# A nanobody against a helical surface of a Catalinimonas alkaloidigena outer membrane protein

The nanobody covered a mostly helical surface of an outer membrane protein from Catalinimonas alkaloidigena, where leucines lay among glutamates, glutamines and serines. All structures were generated by a model, and all effects on binding were predicted from them rather than measured.

Target sequence: MAQTQGSTKPMKFGYTNVSYILSVMPESKQIESELGTYSRQLENQLKAKAEDFQSRVENYERGQTTMTAEARANTERELQQMQTQIQQFQQEAENNLQKKQMSLLEPVTEKISKAIRSVAEENGYTYIFNSDAGLGTTQILLHAPDEDNVTNLVLKKLGVQPPANATGASK

Starting nanobody: QVQLQESGGGLVQAGGSLRLSCAVSGITFSILELYWYRQAPGKQRELVAIISWLGLAKYADSAKGRFTISRDNTKNTVYLQMDNLKPEDTAVYYCNAEHLGLEYWGQGTQVTVSS

This is the structural model for those sequences.
């Protein structure tokens, strides 16, 4: 049996929950605040456009009986255009919120990814699994030993204190 | 256009569990903050739980330790897992979202807890 020329390093598996780590990062409150501020800016712009539109509709309704047919047609066309622009603004605002969300998440998810990589390299893990798909949507890991959970190692690498220790109901 | 549709209510004995679901359509789910409210007969609607788009949960005192809010962005659904139910949890439960100054409400689902 001299055929074993070297040893193979046994595989070492770890797991963590990325959505949980993200939720306890100090950046999470900042990200929520920044998105909320941006959302309120868009909301205020939309409200201003809707109020301007309503005011013009009311002015038109008060004055239309003294207008020429051509002036009424022009005004109605302008009002239709304003309504379309408001609808377009709503769609753009939704898209911009989604882009802003992705932009705010990218640095934090990269920071978490780097911390996981460092934990793996420093502790000899072959693989570190996320226990849920995406950001906490579907449980993937149905069973694993508690000692393979690297969440606290990752939080330590990130310099983050978990919230006051409650039950093991953390996600 | 925007719809919030609750399900999962029903009759359960005290100490039992229920899981409520709220499916959301017509709006981008991944950017929403989602709420569960409840309203018992003759009482004001009260907040039960909140979940942010990042998954950060907050609970009313009456729900802490017994209820768990969660979300599934791939199914556009928010959940309320209710454990150790008590007769005082009897209410209509509503899911709610606010987006760009507009509030959206579901029709509600009845939860009845018998002693």
């Amino acid at each position: 049996m001299a055929q074993t020329q070297g040893s193979t390093k046994p595989m070492k598996f770890g797991y963590t929950n990325v959505s949980y780590i993200l939720s306890v990062m100090p950046e999470s409150k900042q990200i929520e605040s920044e998105l909320g501020t941006y959302s309120r800016q868009l909301e205020n712009q939309l409200k201003a456009k809707a109020e301007d539109f309503q005011s013009r509709v009311e002015n038109y309704e008060r004055g239309q009986t003294t207008m020429t047919a051509e002036a009424r047609a022009n005004t109605e066309r302008e009002l239709q255009q304003m309504q379309t622009q408001i609808q377009q603004f709503q769609q753009e605002a939704e898209n911009n919120l989604q882009k802003k969300q992705m932009s705010l998440l990218e640095p934090v998810t990269e920071k978490i990814s780097k911390a996981i990589r460092s934990v793996a390299e420093e502790n000899g893990y072959t693989y570190i699994f996320n226990s849920d798909a995406g950001l906490g949507t579907t449980q993937i890991l149905l069973h694993a030993p508690d000692e393979d959970n690297v969440t606290n190692l990752v939080l330590k690498k990130l310099g983050v204190q978990p919230p006051a220790n409650a039950t093991g109901a953390s996600k | 256009q925007v719809q919030l549709q609750e399900s999962g209510g029903g009759l359960v004995q005290a100490g039992g569990s229920l899981r409520l679901s709220c499916a959301v359509s017509g709006i981008t789910f991944s950017i929403l903050e989602l709420y569960w409210y409840r309203q018992a007969p003759g009482k004001q609607r009260e907040l039960v739980a909140i979940i942010s788009w990042l998954g950060l949960a907050k609970y009313a005192d009456s729900a802490k330790g017994r209820f768990t809010i969660s979300r599934d962005n791939t199914k556009n659904t928010v959940y309320l897992q209710m454990d150790n139910l008590k007769p005082e949890d009897t209410a209509v439960y509503y899911c709610n979202a606010e987006h760009l100054g507009l509030e959206y409400w579901g029709q509600g689902t009845q939860v009845t807890v018998s002693s």

Residues are numbered sequentially along each chain, without an antibody numbering scheme. All mutations were in the nanobody, and each mutant was compared with the parent sequence, the best design up to that point.

## CDR2 and its flanking loops

In I27→T/L54→M, the original CDR1 isoleucine grazed target E94, and the CDR2 leucine lay against target L22, S28 and E32. Engineered into the starting nanobody, the pair greatly tightened predicted binding and was carried forward. M54 additionally reached target I31, perhaps through its longer, flexible side chain, while T27 remained peripheral. This mutant alone could not apportion the credit.

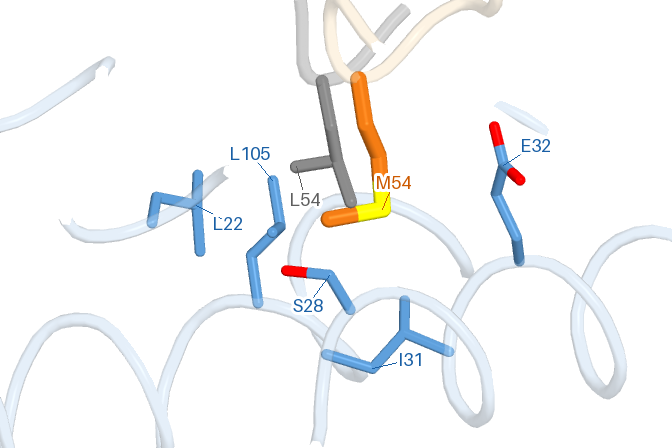
L54→M beside target L22, S28, I31 and E32, with the old side chain gray, the new one orange and target residues blue. Only one of the repeated predictions is pictured each time, with dashes for its possible hydrogen bonds; only those that persist from model to model count as bonds in the text.

S52→R/L56→I/L100→F replaced a CDR2 serine hydrogen-bonded to target E32, a leucine touching target S23 and E32, and a CDR3 leucine against target L42, A93 and L97. Predicted binding was on par with that of the parent, which was retained. R52 merely rested against E32, I56 met target S28, K29 and E32, and F100 added target E43 and E94. The broader packing may have offset the lost hydrogen bond.

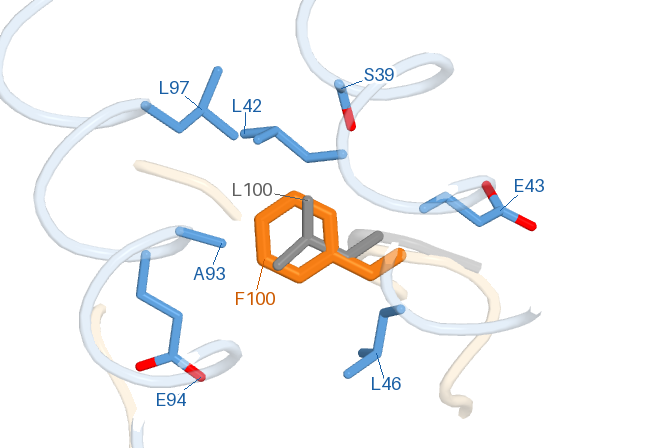
L100→F among target L42, E43, A93, E94 and L97.

## CDR3 and CDR1 along the helix bearing target E94

H99→D/L100→M altered the same CDR3 leucine and a histidine that packed and hydrogen-bonded with target E94. The calculation gave much weaker binding, with no reliable pose. Aspartate facing glutamate could have been repulsive, although the methionine's effect was not separated.

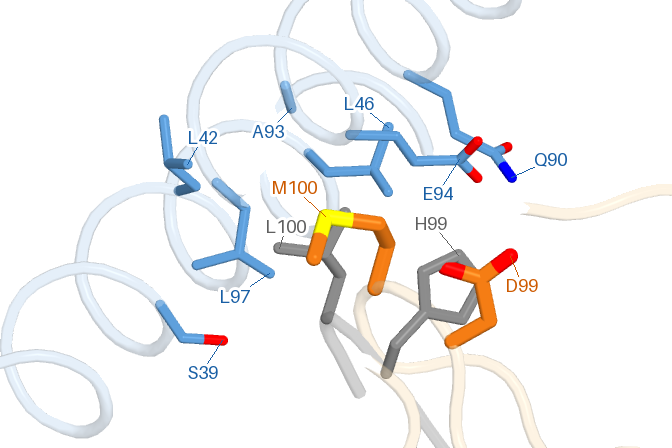
H99→D/L100→M overlaid on the parent pose, near target L42, A93, E94 and L97.

I31→E exchanged a CDR1 isoleucine nestled against target E94, L97, Q98 and Q101. Predicted binding fell far below the parent's, and the model could not place the nanobody with confidence. A carboxylate between a leucine and another acid was probably costly to bury.

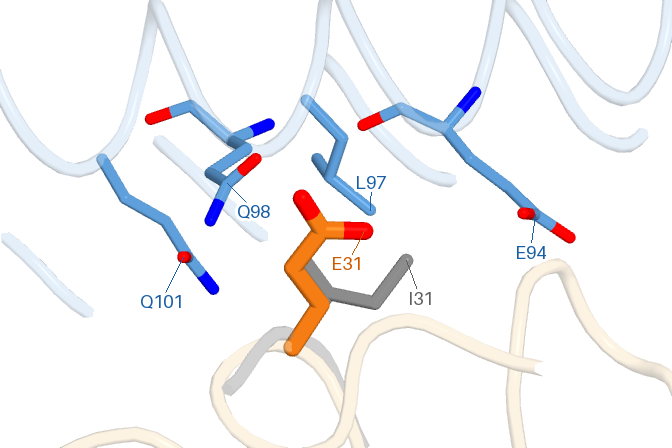
I31→E superimposed on the parent pose, beside target E94, L97, Q98 and Q101.

S30→R removed a serine that hydrogen-bonded to target Q98 and, through its backbone, to Q101. The mutation loosened predicted binding severely, leaving no dependable pose. Arginine may have been too bulky for a loop held so close to the helix.

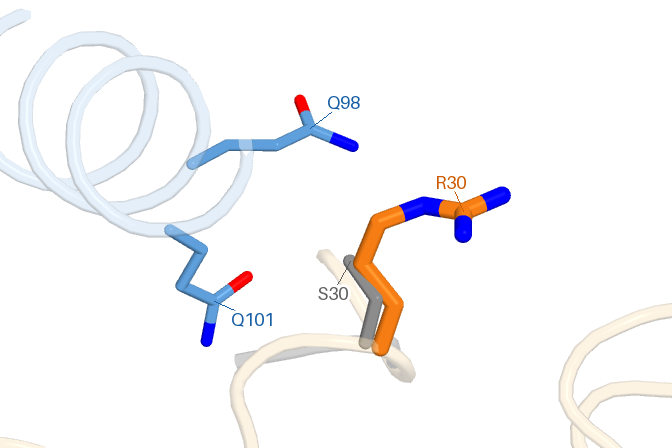
S30→R drawn on the parent pose with target Q98 and Q101.

## The polar edge of CDR2 and the start of CDR1

L56→H replaced the leucine touching target S23 and E32. Predicted binding was stronger, and this mutant became the parent. H56 hydrogen-bonded to the target's S23 backbone and to E32, and packed against S28 and K29. A ring able to donate and accept hydrogen bonds apparently suited this polar edge. Nanobody T27 and T28 also gained bonds to target E94.

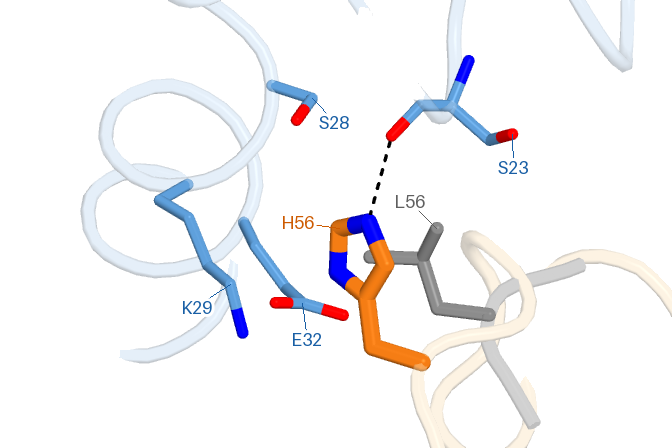
L56→H with target S23, S28, K29 and E32.

T27→I reverted the threonine now hydrogen-bonded to target E94. Computed binding was essentially unaltered, and threonine stayed. Isoleucine only brushed E94, suggesting that this bond contributed little.

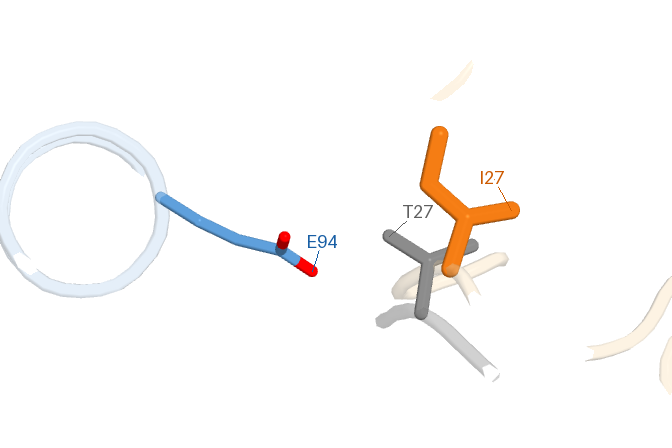
T27→I next to target E94.

M54→L reverted the methionine lying against target S23, S28, I31 and E32. Predicted binding dropped. Leucine touched target L22 but lost S23 and I31, so methionine's reach seemed useful in this loop arrangement. Together, the two reversions pointed to L54→M as the likelier source of the first gain.

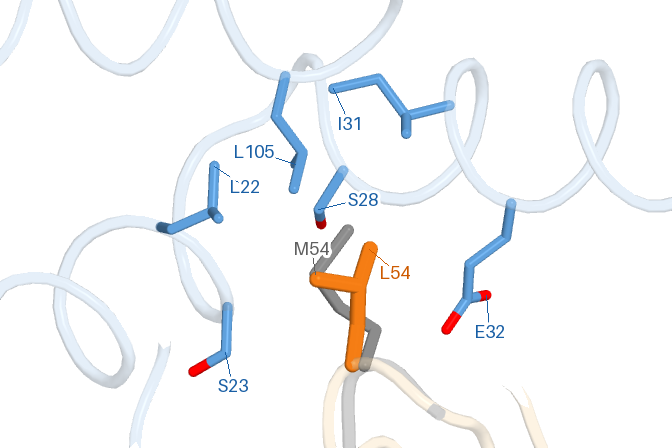
M54→L among target L22, S23, S28, I31 and E32.

## CDR3 near target E43

E98→A/L100→N/Y104→P changed a glutamate close to the like-charged target E43, a leucine against target A93, and a tyrosine without lasting contact. These mutations greatly weakened predicted binding. The nanobody shifted, A98 and N100 only skimmed the region around target E43, and P104 made no persistent contact. Lost hydrophobic packing or a proline-distorted loop may have outweighed any relief of repulsion.

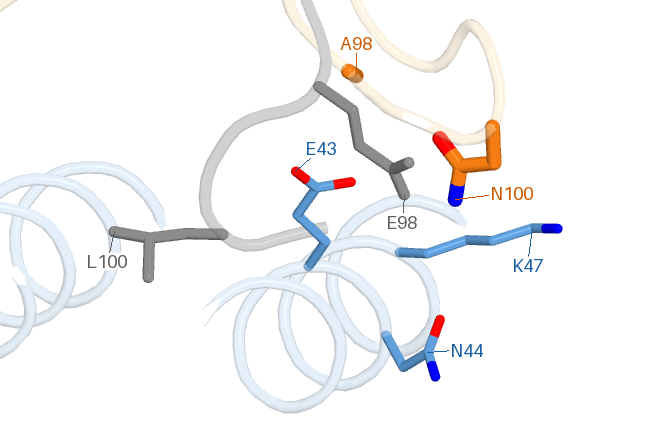
E98→A/L100→N near target E43, N44 and K47, with the parent overlaid on the new pose.

## CDR2 between the helices, with neighboring loops

W53→L/M54→L changed that methionine again, along with a tryptophan spanning target I31, E32, L35, Q101 and L105. Predicted binding was far weaker than the parent's. In a shifted pose, L54 took over the tryptophan's partners and L53 scarcely reached the target. Nanobody T28 lost its backbone bond to target E94. One leucine was apparently covering less than the two larger residues had.

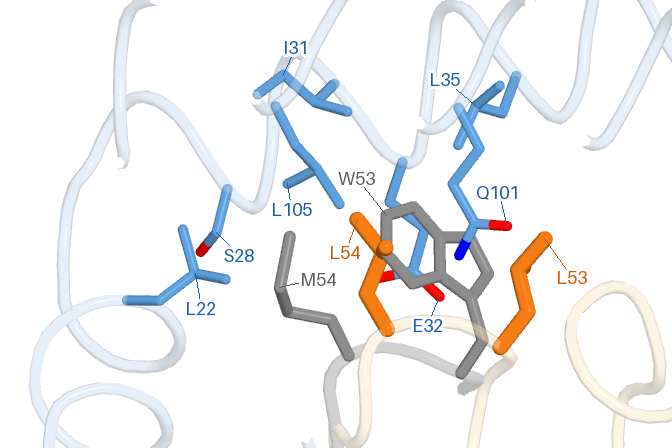
W53→L/M54→L among target I31, E32, L35, Q101 and L105.

I31→L/H56→Y/L102→P replaced an isoleucine against target L97, the histidine bonded to target S23 and E32, and a CDR3 leucine grazing target Q90. Computed binding was much weaker. No trustworthy pose emerged, so contacts could not identify the cause.

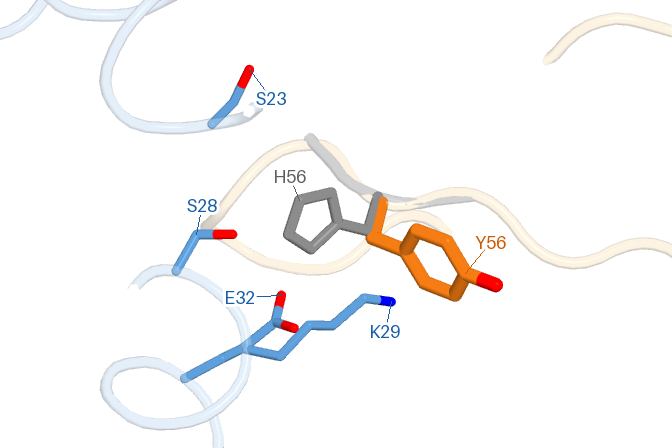
H56→Y laid onto the parent pose beside target S23, S28, K29 and E32.

H56→Y was then made alone, at the same doubly bonded histidine. Predicted binding again fell sharply. Tyrosine lay against target K29 and K171 without either hydrogen bond, and the shifted nanobody lost the bonds from T27 and T28 to target E94. The larger ring probably did not fit, which could suffice to explain the preceding mutant.

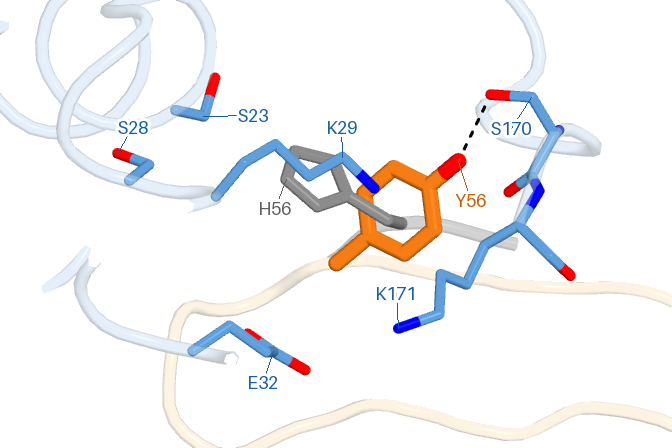
H56→Y with target S23, S28, K29, E32 and K171.

F29→S/W53→L/M54→L combined replacement of the helix-spanning tryptophan and adjacent methionine with that of a CDR1 phenylalanine lacking stable target contact. The combination tightened predicted binding and became the parent. In a new pose, S29 bonded to target E94 through both backbone and side chain and packed against L97 and Q98. L53 stayed marginal, while L54 contacted target L22, S28, I31, E32 and L105, with a backbone bond to E32. Only F29→S distinguished this mutant from the earlier double mutant, so serine made the difference in this background, plausibly by letting CDR1 settle against the helix.

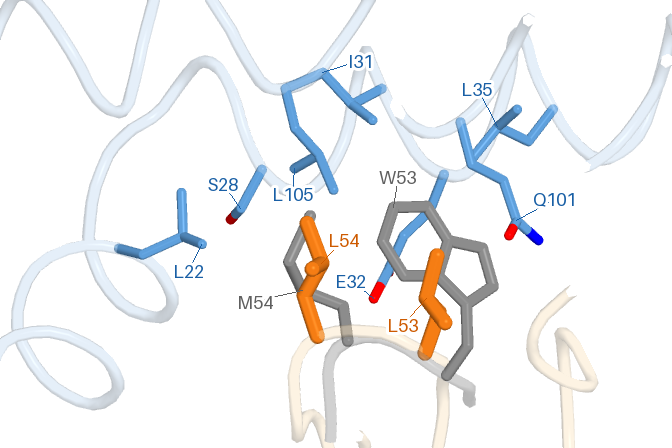
W53→L/M54→L with target L22, S28, I31, E32, L35 and L105.

## CDR1 and CDR2 around the two target glutamates

T27→K/T28→R/S30→L replaced two threonines bonded to target E94 and a serine whose backbone bonded to target Q101. Predicted binding was weaker than the parent's. The pose moved, and neither basic residue formed a salt bridge with E94. L30 packed against target L97, Q98 and Q101, but nanobody S29 lost its packing and backbone bond, suggesting that the larger side chains had displaced the loop.

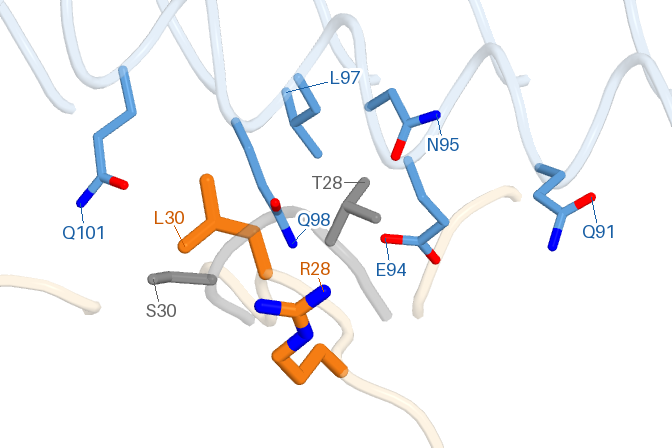
T28→R/S30→L near target E94, L97, Q98 and Q101.

T27→V/S52→F/L54→Y altered the threonine bonded to target E94, the serine bonded to target E32, and the leucine reaching from target L22 to L105. The calculation gave far weaker binding. V27 and F52 lost their hydrogen bonds, while Y54 gained one to target Q101 but gave up L105. CDR1 also lost backbone bonds. Aromatic crowding was a possible cause, though no mutation was isolated.

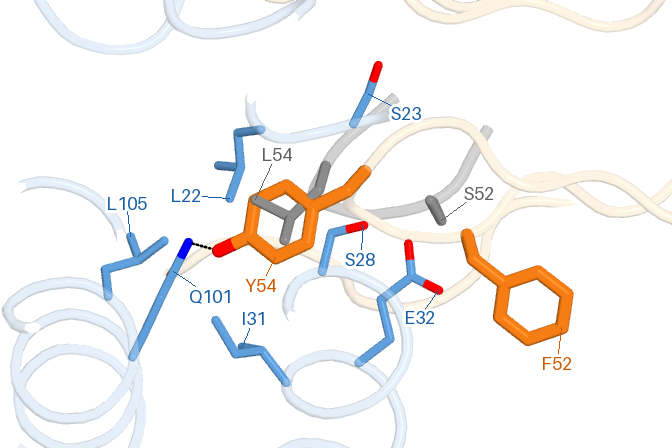
S52→F/L54→Y among target L22, S28, I31, E32, Q101 and L105.

T28→Y replaced a threonine that bonded to target E94 through its backbone. Predicted binding declined. Tyrosine found no lasting partner, and nanobody S29 lost both bonds to E94, although S30 gained one. The ring seemed to disturb the loop's alignment.

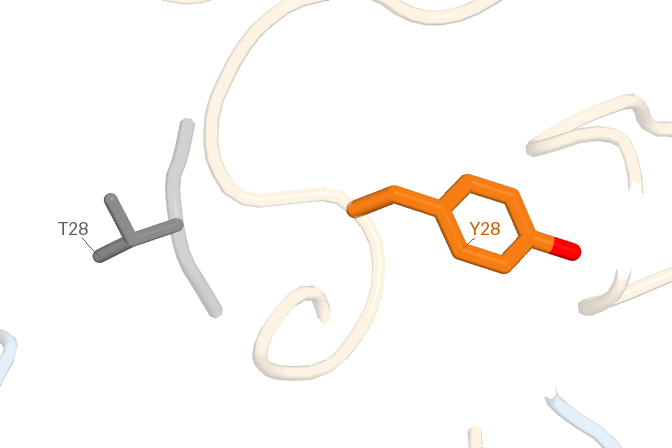
T28→Y with the parent laid onto the new pose, where no target residue is near enough to be drawn.

H56→D exchanged the histidine, now hydrogen-bonded to target S23, S28 and E32 and packed against K29. The mutation loosened predicted binding. Aspartate made no sustained contact, probably because it was short, could not donate those bonds and was repelled by E32.

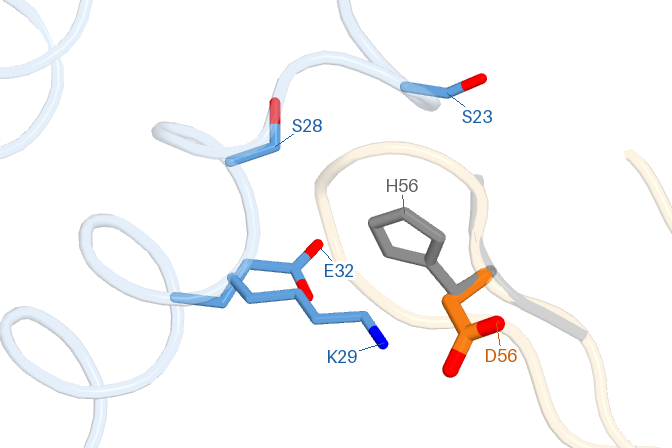
H56→D beside target S23, S28, K29 and E32.

## What the target surface favored

The best design came from the F29→S/W53→L/M54→L mutant. It differed from the start by I27→T/F29→S/W53→L/L56→H, had a confidently modelled interface, and was predicted to bind far more strongly.

Final nanobody: QVQLQESGGGLVQAGGSLRLSCAVSGTTSSILELYWYRQAPGKQRELVAIISLLGHAKYADSAKGRFTISRDNTKNTVYLQMDNLKPEDTAVYYCNAEHLGLEYWGQGTQVTVSS

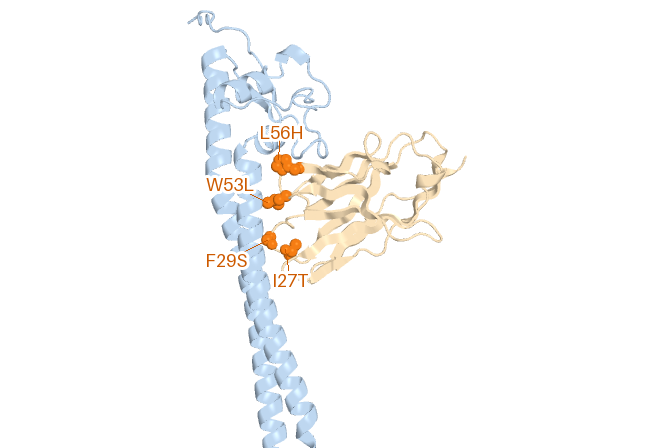
The final complex, with the target pale blue, the nanobody pale orange and side chains differing from the start as orange spheres.

The predictions favored an interface anchored on two target glutamates. Target E94 was best met by small polar residues at nanobody positions 28 and 29, supported by H99 and the more dispensable T27, with S30 bonding to target Q101. Target E32 was held by nanobody S52, the backbone of residue 54 and H56, which outperformed leucine, tyrosine and aspartate.

Between these anchors, the models favored an aliphatic residue at position 54 against target I31: methionine alongside W53, or leucine when accompanied by S29 and L53. Nanobody L32 and L100 supplied further hydrophobic packing against target L35 and L42, respectively. The predictions argued against bulky residues at positions 28 and 30, tyrosine at 56, acids at 31 and 56 and possibly 99, and shrinking W53 and M54 without also replacing F29.